User: The target is a bacterial protein, putative enoyl-CoA hydratase 1: MRVFATLDELVPLVGQHVSTSDWITVTQEQIDLFAEATGDHQWLHVDPVRAKAGPYGTTIAHGFLTLSLLPIMYATAIKVEQMRMGLNYGMNRVRFPAPVPVGSRLRCRIKLLACEEVADNGLQLTWDMNVEREGETKPVCIAEFVQRRYR

The starting design is a 68-residue minibinder: SIDYYFDEESFRELLDTVENAETDEQFDIRAEFLAEAIYETYGDDAKSDEFAQEILKKLREIIEKRRQ

Here is the predicted structure of the unmutated complex.
């Protein structure tokens, strides 16, 4: 966890790696819940018998499940104490370069790409989110995460 | 649909999993998945992309050898 007293302490860090999240484990229960919530029951995610015979030897997480975990990973890595509120405003781009087998441990490397002043005393932050899988060099998710945080 | 972006290394690894399948079930599932992954990744460009055609050709050759 890297703790900042104010939003303005982030501004000089543009272009730098800022923090790395805690490890989280992706479970079959999480995958099954995500499948139920979204309606995406493709066999790769929810059929362990067929997935065992498949290309990865086990079930894999939805790419969008990995994406959906970014806010909680971010929250283990970065905290700003003097802040009124914040929005998960959007994503500029997302890629899923590698699959996430069930039981994988994931963490996110977080780099600050940009800061921009916005209305209502806000700061728009653009983060490079690089999700790595333990034991692998290729990321499982690359995303530009856009937050708006207000003073 | 398939959520993942496959690079050339990934497709070669998938091709290896088809070739090294131990059972007919594994072979069929992996071969179908690889073909689907190529067409999902390249779309209409699969017909003309040099790499996509290389992988599809190798997949056809593997299928033919297994039937012999």
């Amino acid at each position: 966890m890297r703790v900042f007293a104010t939003l303005d302490e982030l501004v000089p860090l543009v272009g730098q790696h800022v923090s790395t999240s805690d490890w989280i484990t992706v479970t079959q229960e999480q995958i099954d819940l995500f499948a139920e919530a979204t309606g995406d029951h493709q066999w790769l995610h929810v059929d362990p018998v067929r997935a065992k015979a498949g290309p990865y030897g086990t079930t894999i997480a939805h790419g969008f499940l990995t994406l959906s975990l970014l806010p909680i990973m971010y929250a283990t890595a970065i905290k700003v104490e003097q802040m009124r509120m914040g929005l998960n405003y959007g994503m500029n781009r997302v890629r899923f370069p590698a699959p996430v087998p069930v039981g994988s441990r994931l963490r996110c490397r977080i780099k600050l790409l940009a800061c921009e002043e916005v209305a209502d005393n806000g700061l728009q932050l653009t983060w490079d989110m690089n999700v790595e899988r333990e034991g692998e060099t290729k990321p499982v998710c690359i995303a530009e995460f856009v937050q708006r945080r207000y003073r | 649909s398939i959520d993942y972006y496959f690079d050339e290394e990934s497709f070669r690894e998938l091709l290896d999993t088809v070739e090294n399948a131990e059972t007919d079930e594994q072979f069929d599932i992996r071969a179908e998945f690889l073909a689907e992954a190529i067409y999902e990744t390249y779309g209409d460009d699969a017909k003309s992309d040099e790499f996509a055609q290389e992988i599809l050709k190798k997949l056809r050759e593997i299928i033919e050898k297994r039937r012999q």

Where do they meet?

Model: The binder's N-terminal loop lies along target I60 to G63 and F96 to P99, near K138. Its first two helices face a neighbouring patch that includes W43, L44 and A53 to Y56. Binder residues discussed here are numbered 36 or lower, target residues 40 or higher. Structures and outcomes alike are computed, not measured, and each effect reflects how a predicted interface scores.

User: What does Q26G/R30W do? In the binder's second helix, Q26 rests on target A53, while R30 lies against G54 and hydrogen-bonds to the backbone of both.

Model: Predicted binding is greatly reduced, and the variant has no reliable placement. Tryptophan probably cannot reproduce arginine's hydrogen bonds, and glycine may loosen the helix.

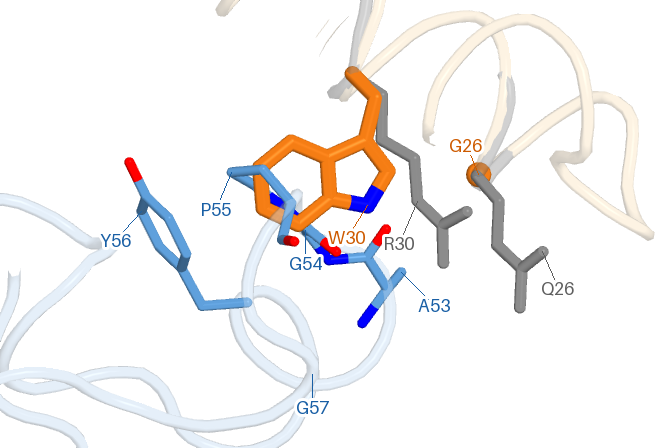
R30W/Q26G on the parent's pose near target A53 to G57, with old side chains gray, new ones orange and target residues blue. Dashes in these pictures mark polar contacts in a single prediction; the discussion ignores those that don't recur across predictions.

User: And F6Y/E25V/I29L/R30E? Binder F6 grazes target Y56, E25 touches A53, and I29 sits on W43 and A53.

Model: It scores far below the parent sequence, again without a dependable pose. Glutamate cannot donate R30's hydrogen bonds to backbone carbonyls, a plausible cause, though three other edits accompany it.

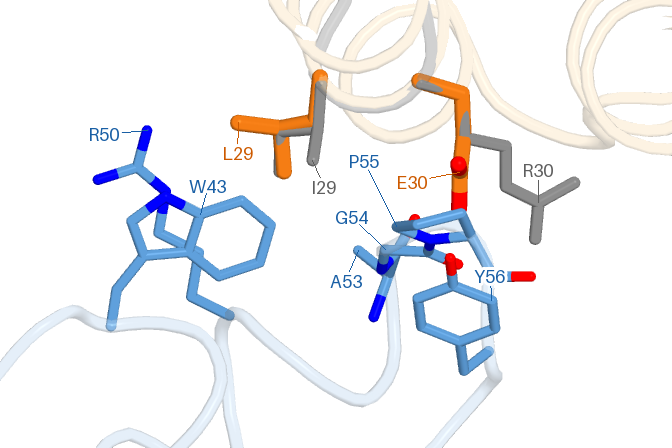
R30E/I29L on the parent's pose, beside target W43, R50 and A53 to Y56.

User: What about Y4S/Y5V, in the binder's loop? Y4 nestles among target I60, G63, F96, A98 and P99 and hydrogen-bonds to the A61 backbone. Y5 pairs backbone to backbone with F96.

Model: This is inferior by the score. Both new residues merely brush F96, with V5 also near P97, and the backbone pairing disappears. Serine is probably too small for the ring's hydrophobic niche. A new salt bridge from binder E9 to target K138 does not compensate.

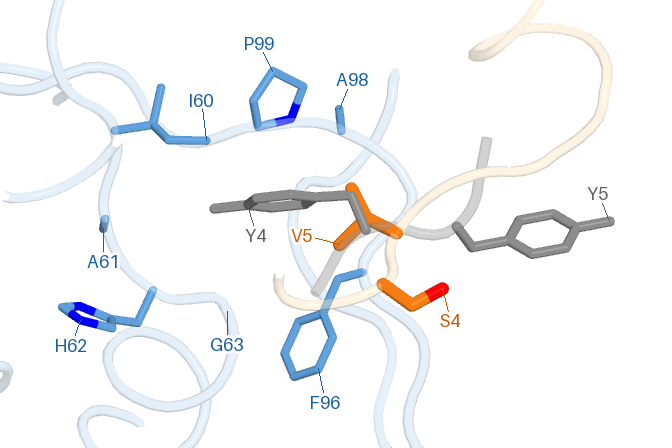
Y4S/Y5V with target I60 to G63, F96, A98 and P99.

User: How does Y4M/Y5H/R30K/F33W fare? Besides the two tyrosines and R30, it changes binder F33, which lies on target L44, P55 and Y56.

Model: It scores far below the parent sequence, and its position is uncertain. Loop and helix contacts are altered together, so even these chemically related replacements may disturb too much at once.

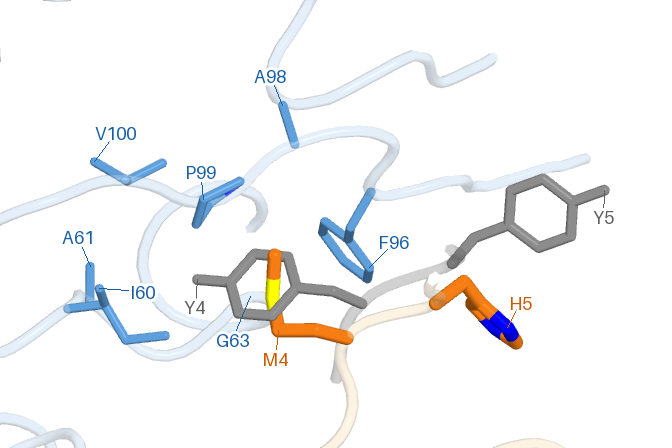
Y4M/Y5H near target I60, A61, G63, F96 and A98 to V100.

User: What happens with I29V/F33M, at the two helix residues covering target W43, L44, A53, P55 and Y56?

Model: Predicted binding is reduced. Both keep their partners, with V29 adding R50 and M33 adding W43, and binder E32 forms a salt bridge with R50. However, the loop loses D3's contacts with target G63 and Y4's bond to A61. A flexible methionine may seat the binder less well than a ring, but the edits are not separated.

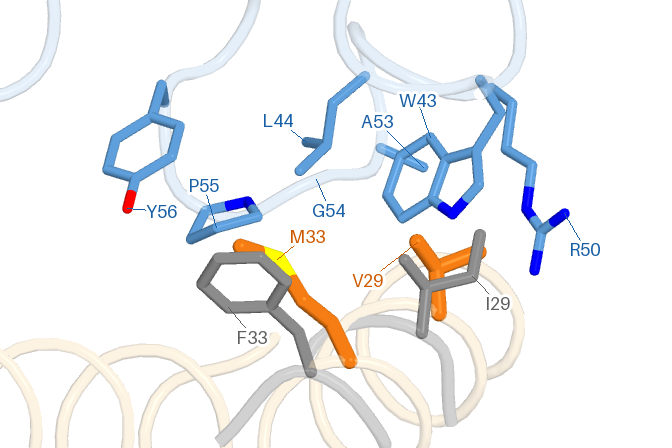
F33M/I29V against target W43, L44, R50 and A53 to Y56.

User: And D3I/Y4F/R30M/F33I? Binder D3 touches target G63 and bonds to its backbone, close to the like-charged D40. The other three hold the contacts already described.

Model: The variant is far inferior by the score, with no trustworthy pose. It strips hydrogen-bonding groups from three side chains and removes the F33 ring, and any of those losses could matter.

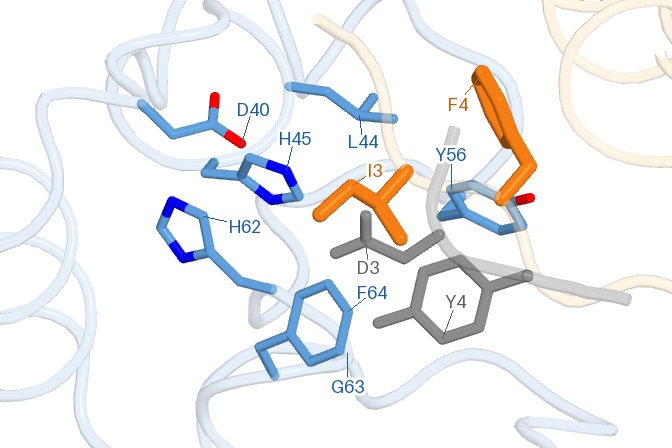
Y4F/D3I near target D40, L44, H45, Y56 and H62 to F64.

User: What of D3S/Y4F/I29R/E36Q? Alongside the two loop edits, it changes I29, on target W43 and A53, and E36, which just reaches Q42.

Model: Predicted binding is sharply reduced, and no convincing pose emerges. I29R is a suspect, since it puts a long, charged side chain on a hydrophobic spot near target R50.

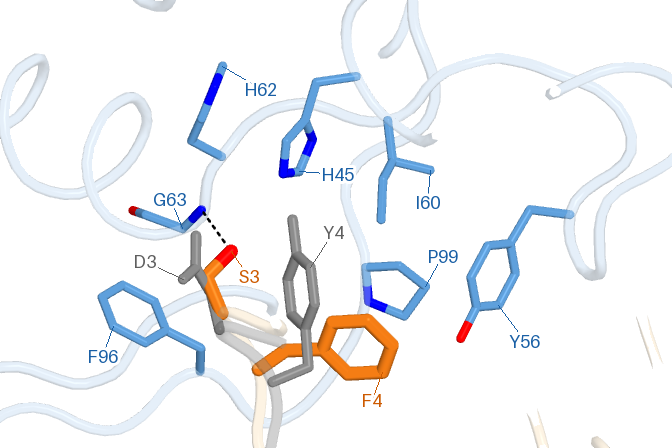
Y4F/D3S near target H45, Y56, I60, H62, G63, F96 and P99.

User: How about S1R/Y5Q/I29V/F33Y? Binder S1 makes a backbone hydrogen bond to target Q42, Y5 pairs with F96, and I29 and F33 supply helix packing.

Model: It scores below the parent sequence. Q5 keeps the pairing, V29 keeps its partners, and Y33 even adds a hydrogen bond to target Y56. But R1 loses the Q42 bond, and the unedited Y4 loses I60, A61 and G63, so a shifted loop may be the cost.

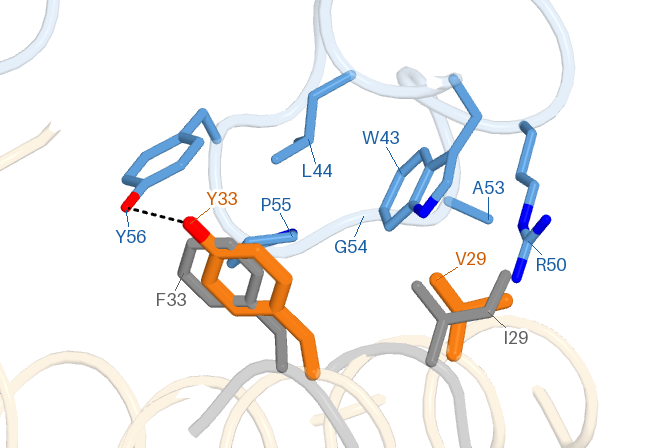
F33Y/I29V against target W43, L44, R50 and A53 to Y56.

User: What does D3E/F6R do, given D3's bond to target G63 and F6's light touch on Y56?

Model: The result is inferior by the score. E3 loses the bond while keeping the negative charge, and R6 still only grazes Y56. Binder Y5 gains target P97 and A98, but Y4 loses I60, A98 and P99, suggesting a poorer fit for that ring.

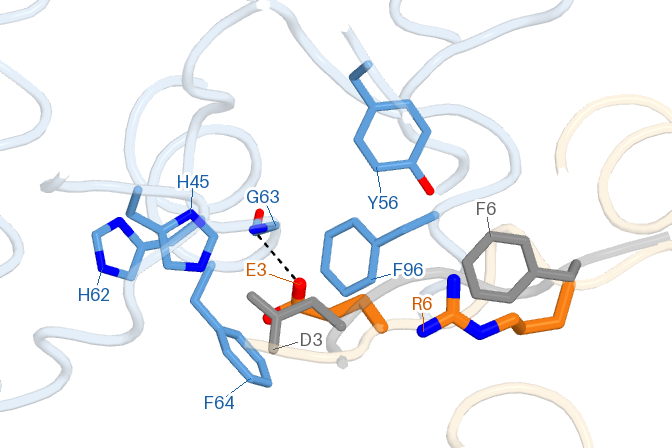
D3E/F6R near target H45, Y56, H62 to F64 and F96.

User: And D3G/Y5D? D3 sits on target G63 near D40, and Y5 holds F96 through its backbone.

Model: Predicted binding is improved, and this becomes the parent sequence. D5 keeps the backbone pairing, adds another hydrogen bond to the F96 backbone, and lies against target R95 and F96. G3 makes only faint contact, and binder S10 loses a hydrogen bond to K138. The loop's acid has in effect moved from beside a negative residue to beside a positive one, which may explain the gain, though neither edit is tested alone.

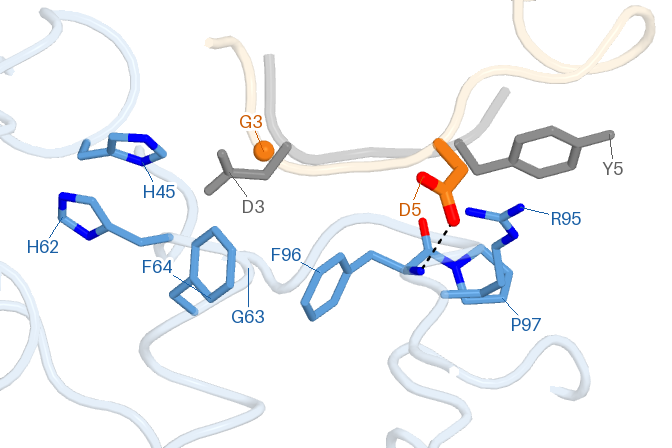
Y5D/D3G with target H45, H62 to F64 and R95 to P97.

User: From that parent, what about S1Q/D5W? S1 bonds to target Q42, and D5 engages R95 and F96.

Model: It scores below the parent sequence. Q1 preserves the Q42 bond, whereas W5 touches only P97. Losing the R95 contact and both F96 bonds is the likelier cause.

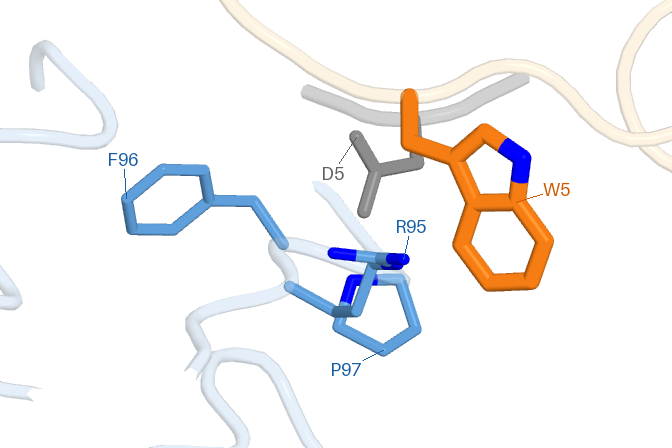
D5W beside target R95, F96 and P97.

User: And S1L/D5I/F6W/F33V? Besides S1 and D5, it changes F6, lightly on target Y56, and F33, which in this parent covers W43, L44, P55 and Y56.

Model: Predicted binding is greatly reduced. L1 trades its hydrogen bond for packing on Q42 and L44, I5 keeps the backbone pairing but not the extra bond, and W6 adds nothing. V33 reaches only W43 and P55, so valine seems too small for that patch, though the losses probably add up.

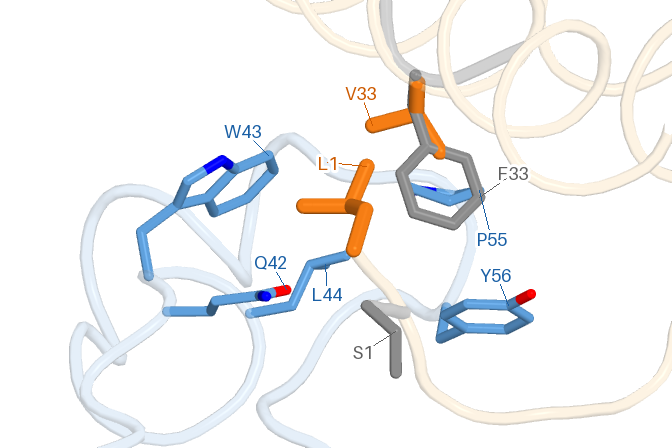
F33V/S1L with target Q42 to L44, P55 and Y56.

User: What happens with I2V/Y4F? Binder I2 skims target Q42, L44 and H45, and Y4 now rests on F96, A98 and P99.

Model: Predicted binding is essentially unchanged, so the parent sequence stays. F4 adds Y56 and I60, and V2 makes a backbone bond to Q42, while D5 slips off R95. The ring seems to matter more than its hydroxyl here.

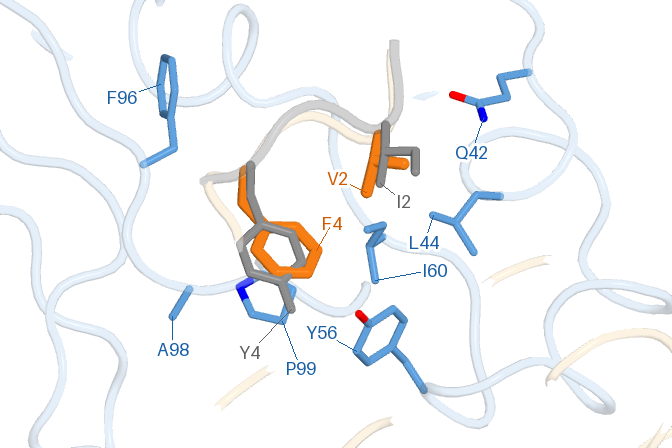
Y4F/I2V with target Q42, L44, Y56, I60, F96, A98 and P99.

User: How does Y4F/S10D fare? It makes the same ring swap and changes S10, in the first helix, which is only loosely against target K138.

Model: It scores about level with the parent sequence and is not kept. F4 again adds Y56 and I60, D10 forms a salt bridge with K138, and binder S1 gains bonds to D40 and H45. These extra contacts bring no evident benefit.

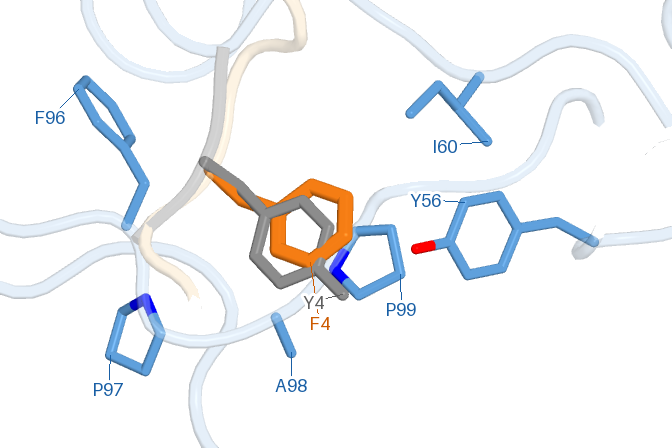
Y4F among target Y56, I60 and F96 to P99.

User: What about F6Y/E32Q? Binder F6 grazes target Y56, and E32 has a salt bridge with R50 in this parent.

Model: This variant is inferior by the score. Y6 touches as lightly as F6, but Q32 has no lasting target contact. That points to the lost charge pair.

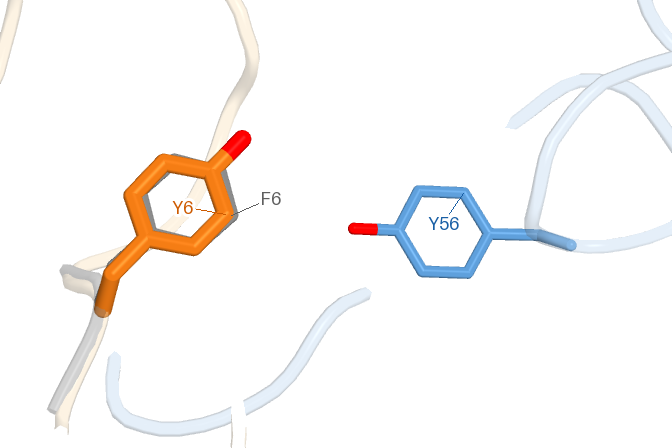
F6Y next to target Y56.

User: And S10D/E22K/I29V/E36M? Binder S10 is loosely against target K138, I29 sits on W43 and A53, and neither E22 nor E36 makes steady contact in this parent.

Model: It scores above the parent sequence and replaces it. D10 pairs with K138, V29 adds R50, M36 brushes Q42 to L44, and K22 stays off the target. Binder I2 also settles on L44, and T17 on P55. No single edit earns the credit, since S10D appears earlier in a level variant and I29V in two inferior ones.

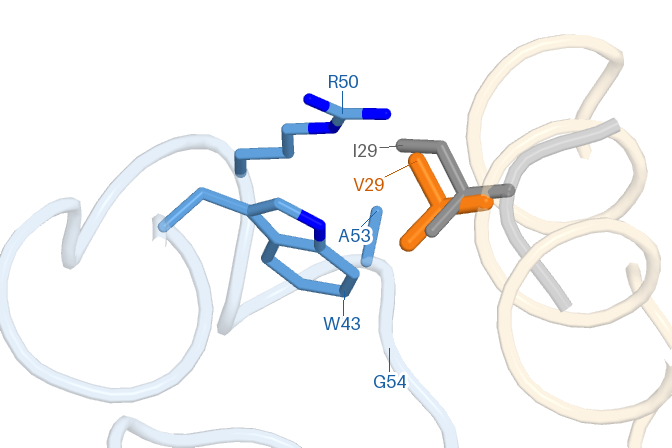
I29V against target W43, R50, A53 and G54.

User: Which design is best overall?

Model: That one, which carries D3G/Y5D/S10D/E22K/I29V/E36M and scores far above the start, with a confidently predicted interface.

Its sequence is: SIGYDFDEEDFRELLDTVENAKTDEQFDVRAEFLAMAIYETYGDDAKSDEFAQEILKKLREIIEKRRQ

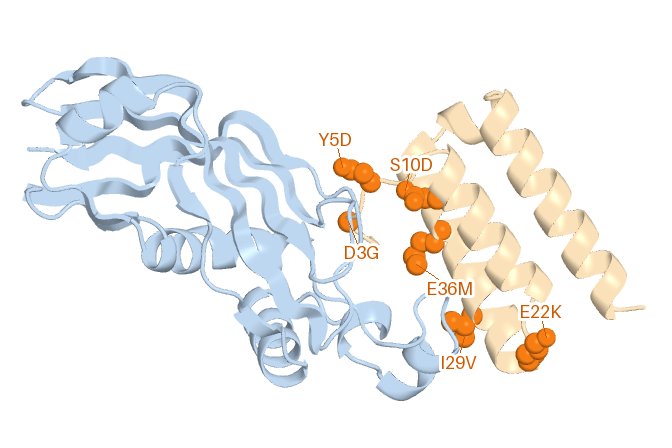
The whole final complex, with the target pale blue, the binder pale orange and side chains that differ from the start as orange spheres.

User: What does this target want from a binder?

Model: In the binder's loop, the predictions favor an aromatic ring at position 4, tyrosine or phenylalanine, against target F96, A98 and P99. They favor aspartate at 5, which bonds to the F96 backbone and, in the final design, forms a salt bridge with R95, alongside glycine at 3. Acids also meet the target's other positive charges, with binder D7 and D10 at K138 and E32 at R50.

On the second helix, they favor a compact hydrophobic residue at 29 over target W43 and A53, arginine at 30 for the backbone of A53 and G54, and phenylalanine at 33 across W43, L44, P55 and Y56. Every variant replacing R30 loses a reliable pose, and every one replacing F33 scores lower, though always with other edits present.

The predictions argue against a small residue at 4 or 33, tryptophan at 5, a positive charge at 29 and neutralizing E32. They also caution against judging an edit only by the contacts it adds, since several variants gain contacts without scoring higher.